# Mutations in a minibinder against a *Neptunitalea chrysea* protein

The target was the secretion system C-terminal sorting domain-containing protein from *Neptunitalea chrysea*.

Target sequence: MNISQLHTPINYSSDCALGVDVVEGNQTIAVYPNPTSNFITIDTPMDIDYIELYDLTGRKLNTFYTGFEKLPLDCAKGTYLLKMYASVLETKKVVVR

Starting binder sequence: SSSSDAEEAMINALQILASVKSKKEFEKKKGEIVKLVSKLPKKQKKATVEAVVNIKKNNEEDFKKEGLDDADELIKLLEKLAAES

In silico complex, binder last:
Amino acid sequence: MNISQLHTPINYSSDCALGVDVVEGNQTIAVYPNPTSNFITIDTPMDIDYIELYDLTGRKLNTFYTGFEKLPLDCAKGTYLLKMYASVLETKKVVVR
Amino acid sequence: SSSSDAEEAMINALQILASVKSKKEFEKKKGEIVKLVSKLPKKQKKATVEAVVNIKKNNEEDFKKEGLDDADELIKLLEKLAAES
């Protein structure tokens, strides 16, 4: 029996049961290494439009349009937010150490 | 320790806000943001308010398209929390 835990808000005919399905898209964009010393890889089957890097004051430090296999953060040690625009919008915490 | 926990709460609040892409999602997450910020020391509450303002500013067109005018109400709530600390 399929327990339509399909948090997919619209579709239910092809949806899977719940579990971590609520965050099924959470693993479509992987960012590593995290923590990193300088570079990260954005690993996803989706086409990425661009990526924005923010510091914790909410200021945009950079926008990247290419080079996602080895993205240079070039910033001080600390915590940053990486806002990734693809077919979905996803934001991840990235730690530079 | 308490400073590490406070920083994590601030980061989580900002990450949630930066991830929101619809009015419906914003309304669901607004309370969570307020809860996270309410636990912060006064300086970090103020820093978070400034960060939220900057994030809204950098995304203002998208906020308007997605009907996130309620972001100003969130900012006012957070400012009140920071003032009360």

All structures and binding effects described here were computed, not measured.

## 1. L14M and N59D

Binder Leu14, in helix 1, packed on target Leu56, and binder Asn59, in helix 3, hydrogen-bonded to target Lys83 and Tyr85. With L14M and N59D in place, the binder was predicted to underperform the starting baseline. Met14 additionally reached target Leu81. Asp59 formed a salt bridge with target Lys83 but lay near target Glu52, whose like charge may have offset that gain.

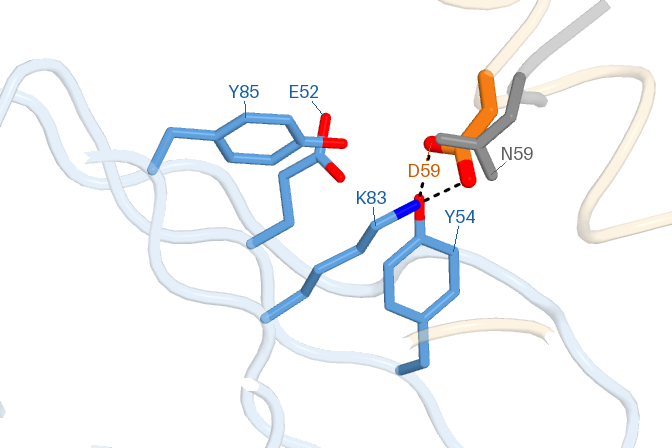
N59D beside target Glu52, Tyr54, Lys83 and Tyr85, with the old side chain gray, the new one orange and target residues blue. These views use one predicted model apiece and draw its polar contacts as dashes; the text follows the consensus of the predictions, so the two can differ.

## 2. N54D and I55T

Binder Asn54 hydrogen-bonded to the target's Thr57 backbone and, like Ile55, packed on target Gly58. Predicted binding after N54D and I55T fell sharply. No reliable complex emerged, perhaps because aspartate lacks the amide's hydrogen-bond donor and threonine offers less nonpolar surface.

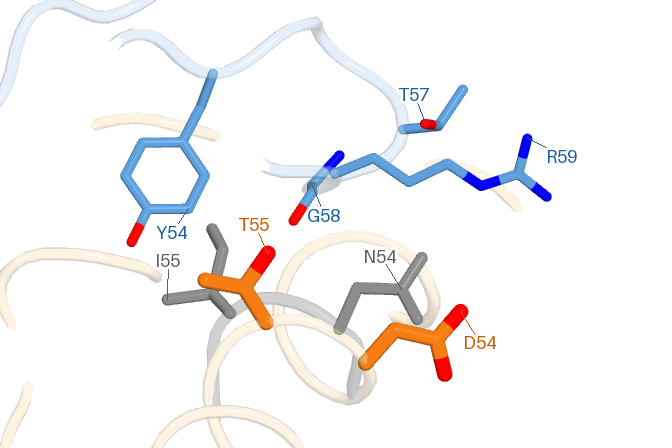
N54D and I55T laid onto the baseline pose, near target Thr57, Gly58 and Arg59.

## 3. S19I, T48V and A51G

Binder Ser19 hydrogen-bonded to target Thr91, Ala51 rested on target Thr57, and Thr48 made no lasting contact. Modelling S19I, T48V and A51G suggested much poorer binding. The mutant had no dependable placement. Glycine may have loosened helix 3, or isoleucine may have crowded the target strand.

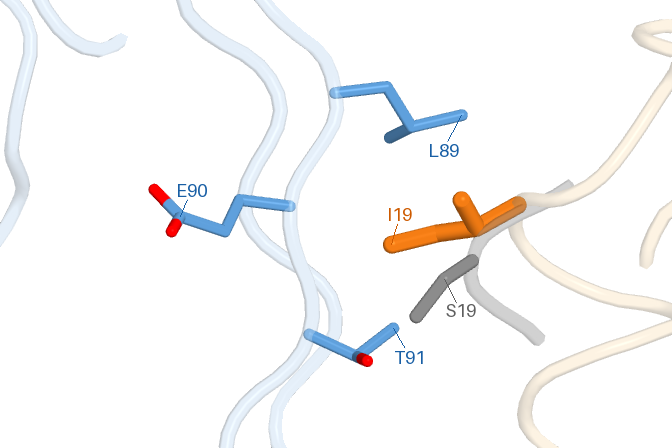
S19I near target Leu89, Glu90 and Thr91.

## 4. A18I, V49A and E50K

Binder Ala18 packed on target Thr91 and hydrogen-bonded through its backbone to that residue and target Lys83. Binder Glu50 grazed target Thr57, while Val49 had no stable contact. For A18I, V49A and E50K, the prediction was greatly improved binding, and this mutant became the baseline.

Ile18 packed against target Leu81, Lys83 and Thr91, and binder Gln15 gained a hydrogen bond to target Thr91, although binder Asn59 lost its original two. Ala49 and Lys50 remained peripheral. Isoleucine plausibly covered the nonpolar face of the target's strands better than alanine, but its contribution was not isolated.

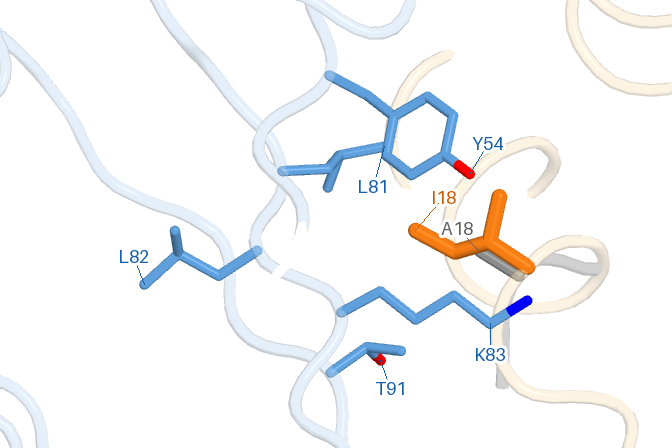
A18I among target Tyr54, Leu81, Lys83 and Thr91.

## 5. E8R and N54Q

Binder Glu8 formed a salt bridge with target Lys93, and Asn54 bonded to the target's Thr57 backbone. Swapping in E8R and N54Q left a far weaker predicted binder. Its position could not be established. Arginine would repel the lysine, and the longer glutamine may have overshot its backbone partner.

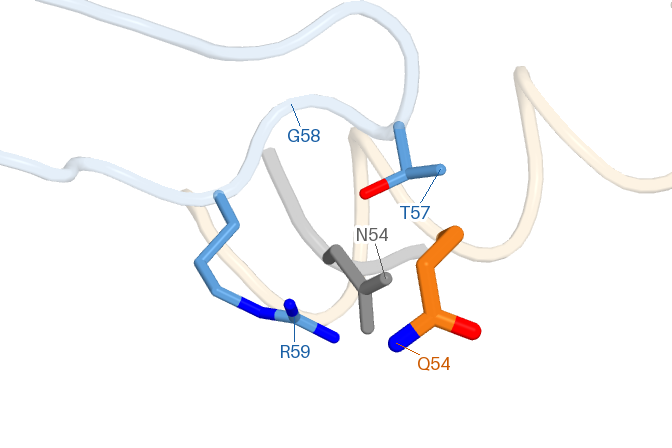
N54Q near target Thr57, Gly58 and Arg59.

## 6. Q15W and N58S

Binder Gln15 packed on target Leu81 and Lys93 and hydrogen-bonded twice to target Thr91, while Asn58 skimmed the target's Gly58–Lys60 loop. The complex bearing Q15W and N58S was predicted to be looser than the baseline. Trp15 kept those interactions and Ser58 packed on target Lys60, so the contacts did not explain the decline.

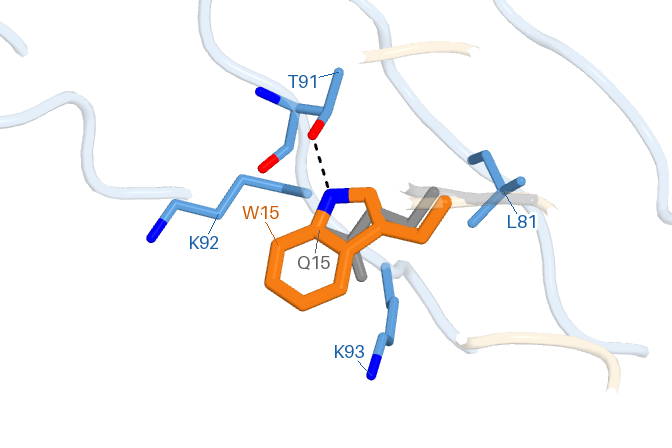
Q15W near target Leu81, Thr91 and Lys93.

## 7. E8W and I18D

Binder Glu8 paired with target Lys93, and Ile18 covered target Leu81, Lys83 and Thr91. With E8W and I18D, the modelled binder fell short of the baseline. It adopted a different pose, in which Trp8 only brushed target Cys16 and Asp18 engaged target Lys83, Tyr85 and Leu89. A new salt bridge to that lysine apparently could not replace the lost packing and original charge pair.

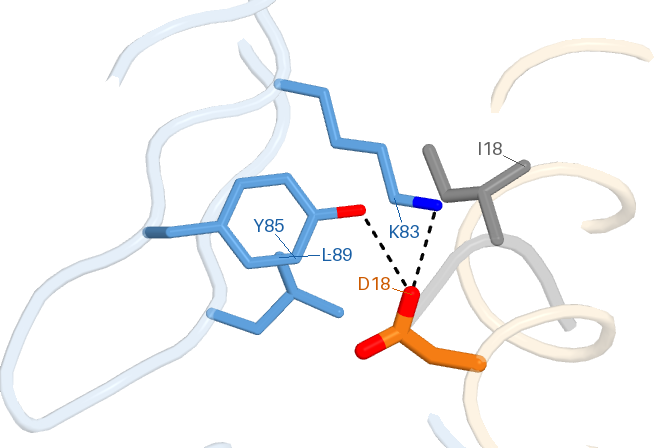
I18D near target Lys83, Tyr85 and Leu89, with the baseline binder laid onto the new pose.

## 8. N12D, I18A and S19G

Binder Asn12 and Ser19 hydrogen-bonded to target Lys93 and Thr91, respectively, and Ile18 lay on the target's strands. Computed binding after N12D, I18A and S19G was greatly reduced. No convincing pose remained. Shrinking Ile18 was a plausible cause, though either accompanying mutation could have contributed.

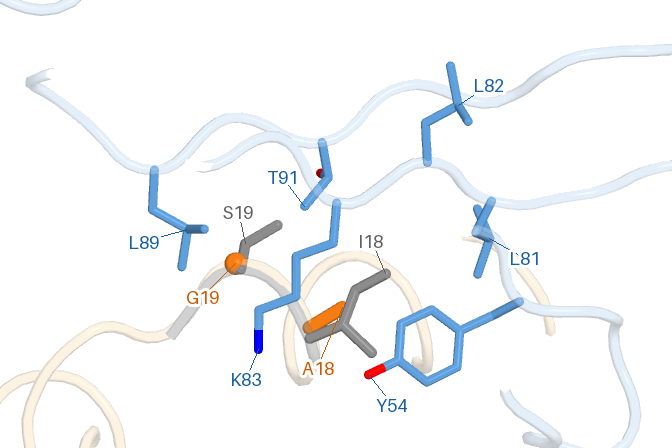
I18A and S19G laid onto the baseline pose, near target Leu81, Lys83, Leu89 and Thr91.

## 9. A51V and N58Q

Binder Ala51 sat against target Thr57, and Asn58 lightly touched the same loop. Predictions for A51V and N58Q pointed to much poorer binding. Val51 kept its contact and Gln58 engaged target Arg59 and the Lys60 backbone, but binder Gln15 lost its bond to the target's Thr91 backbone. Extra bulk on helix 3 may have displaced helix 1.

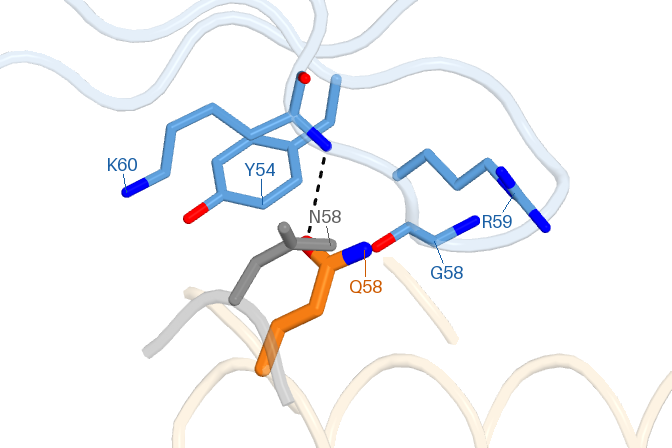
N58Q near target Gly58, Arg59 and Lys60.

## 10. Q15T, K21Y and N54L

Binder Gln15 and Asn54 bonded to the target backbone at Thr91 and Thr57, and Lys21, in a loop, packed on target Leu89. The prediction for Q15T, K21Y and N54L was severely weakened binding. In an altered pose, Thr15 still bonded to target Thr91 but packed on target Ile10, Tyr21 found no steady partner, and Leu54 only grazed target Thr57. Leucine's side chain cannot hydrogen-bond, which may have released helix 3.

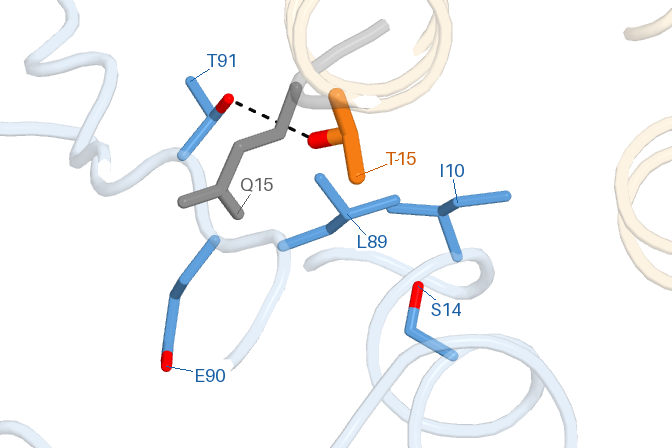
Q15T near target Ile10, Ser14 and Thr91, with the baseline binder laid onto the new pose.

## 11. N12D, Q15P and A51G

Binder Asn12, Gln15 and Ala51 contacted target Lys93, Thr91 and Thr57, respectively. Introducing N12D, Q15P and A51G made the expected binding far weaker. No trustworthy complex formed. Proline and glycine both disfavor helices, so both contacting helices may have suffered.

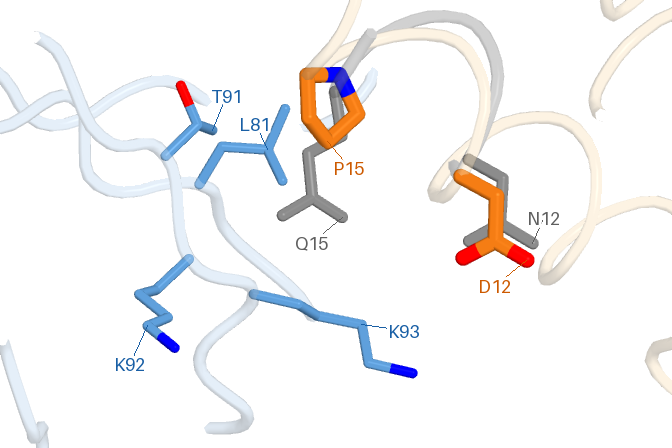
Q15P and N12D near target Leu81, Thr91 and Lys93.

## 12. S19N, V20Y and K21F

Binder Ser19 bonded to target Thr91, while Lys21 packed on target Leu89 and Val20 brushed it. The modelled complex bearing S19N, V20Y and K21F was much looser than the baseline. Neither aromatic ring held a contact. Asn19 bonded twice to target Thr91, but binder Gln15 lost one bond there, suggesting competition for that threonine.

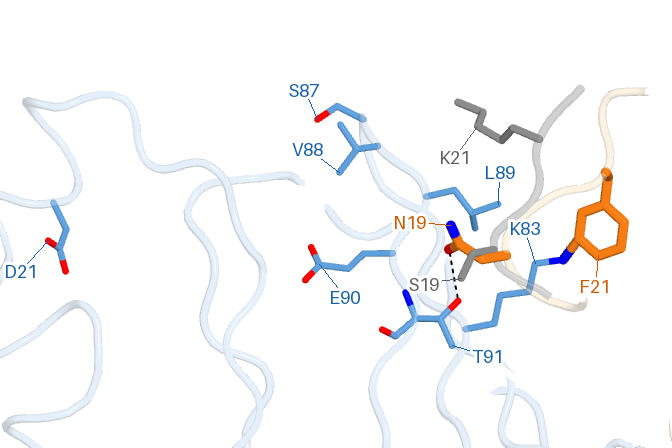
S19N and K21F near target Val88, Leu89, Glu90 and Thr91.

## 13. I18A, S19I and N59D

Binder Ile18 and Ser19 met target Thr91, and Asn59 now hydrogen-bonded to target Tyr54. With I18A, S19I and N59D, the binder was predicted to trail the baseline widely. Its placement was unresolved. Each mutation had appeared in an earlier unfavorable mutant, and lost packing, crowding or charge repulsion could each have been responsible.

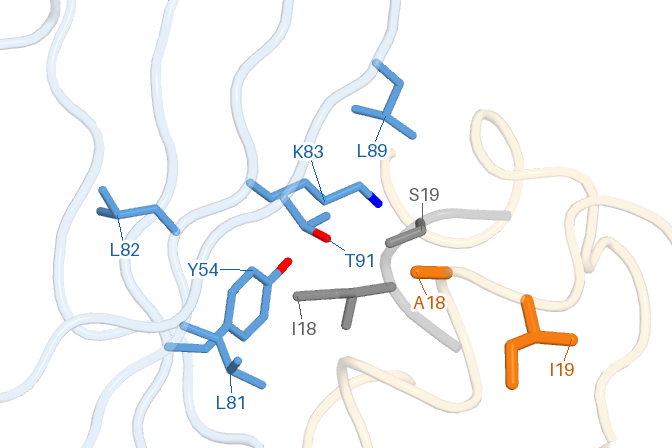
I18A and S19I laid onto the baseline pose, near target Leu81, Lys83, Leu89 and Thr91.

## 14. I18L and A51L

Binder Ile18 packed on target Leu81, Lys83 and Thr91, and Ala51 on target Thr57. Predicted binding after I18L and A51L dropped steeply. Leu18 exchanged target Lys83 for Tyr54, and Leu51 kept its partner. Despite some added packing, binder Ile11 and Asn54 lost target Thr79 and Gly58, respectively, and Gln15 lost a hydrogen bond. Side-chain shape thus seemed to matter beyond hydrophobicity.

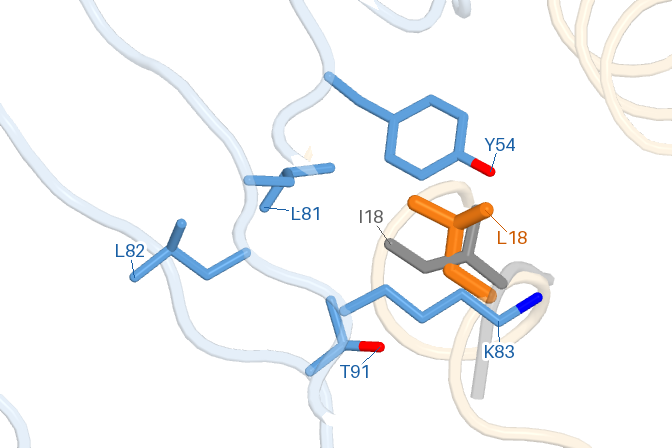
I18L among target Tyr54, Leu81, Lys83 and Thr91.

## 15. S19G and L68I

Binder Ser19 hydrogen-bonded to target Thr91, whereas Leu68, in a loop, made no persistent contact. Modelling S19G and L68I suggested better binding, and this mutant became the baseline.

Gly19 only skimmed target Leu89 and Thr91, and Ile68 stayed off the interface. However, binder Gln15 gained packing on target Thr91, and binder Asn59 and Asp62 formed a hydrogen bond and a salt bridge, respectively, with target Lys83. Removing the serine side chain may have let the binder settle closer, although L68I could have acted indirectly.

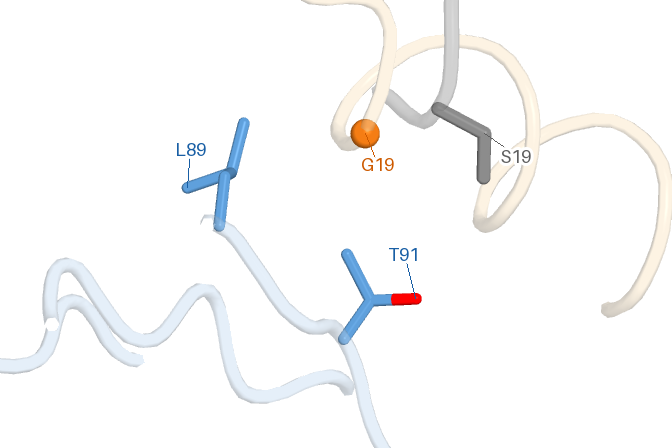
S19G near target Leu89 and Thr91.

## 16. Q15W and I55D

Binder Gln15 contacted target Leu81, Thr91 and Lys93, and Ile55 packed on target Gly58. Swapping in Q15W and I55D gave a much weaker predicted binder. No credible pose survived. Because Trp15 had retained a pose in mutant 6, burying a charge at position 55 was the likelier cause.

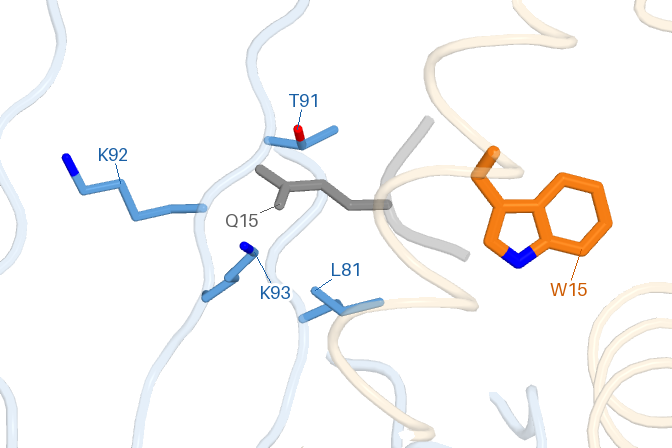
Q15W laid onto the baseline pose, near target Leu81, Thr91 and Lys93.

## Final design and the target's preferences

Mutant 15 was the best design, combining A18I, S19G, V49A, E50K and L68I. It was predicted to bind far better than the starting design, with a confidently modelled interface.

Final binder sequence: SSSSDAEEAMINALQILIGVKSKKEFEKKKGEIVKLVSKLPKKQKKATAKAVVNIKKNNEEDFKKEGIDDADELIKLLEKLAAES

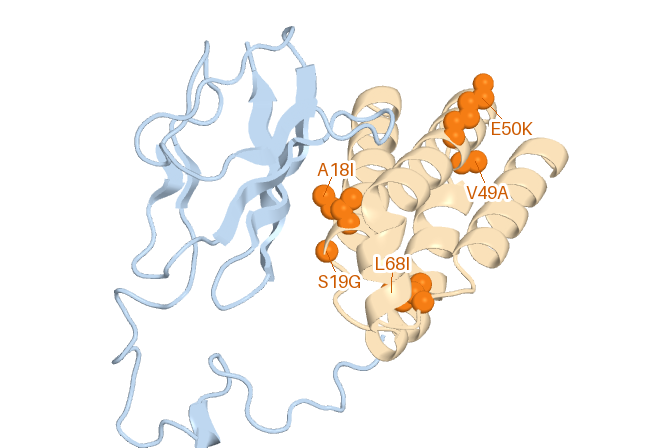
The final complex, with the target pale blue, the binder pale orange and side chains differing from the start as orange spheres.

On helix 1, the predictions favored isoleucine at binder position 18 against target Leu81, Lys83 and Thr91, glutamine at 15 bonding to target Thr91, and a small residue at 19. Nonpolar binder Ile11 and Leu14 covered target Leu56, binder Asn12 bonded to target Lys93, and binder Lys21 packed on target Leu89.

On helix 3, they favored binder Ala51, Asn54 and Ile55 against the target's Thr57–Gly58 loop, supplying a compact side chain, a short amide and nonpolar packing. Binder Asn58 lay along the same loop, while neutral Asn59 and acidic Asp62 both engaged target Lys83.

The predictions disfavored helix-breaking residues at binder positions 15 and 51, added bulk at 51, polar residues at 55, aromatics at 20 and 21, and like charges near target Glu52 or Lys93. Because every mutant combined mutations, these preferences remained inferences.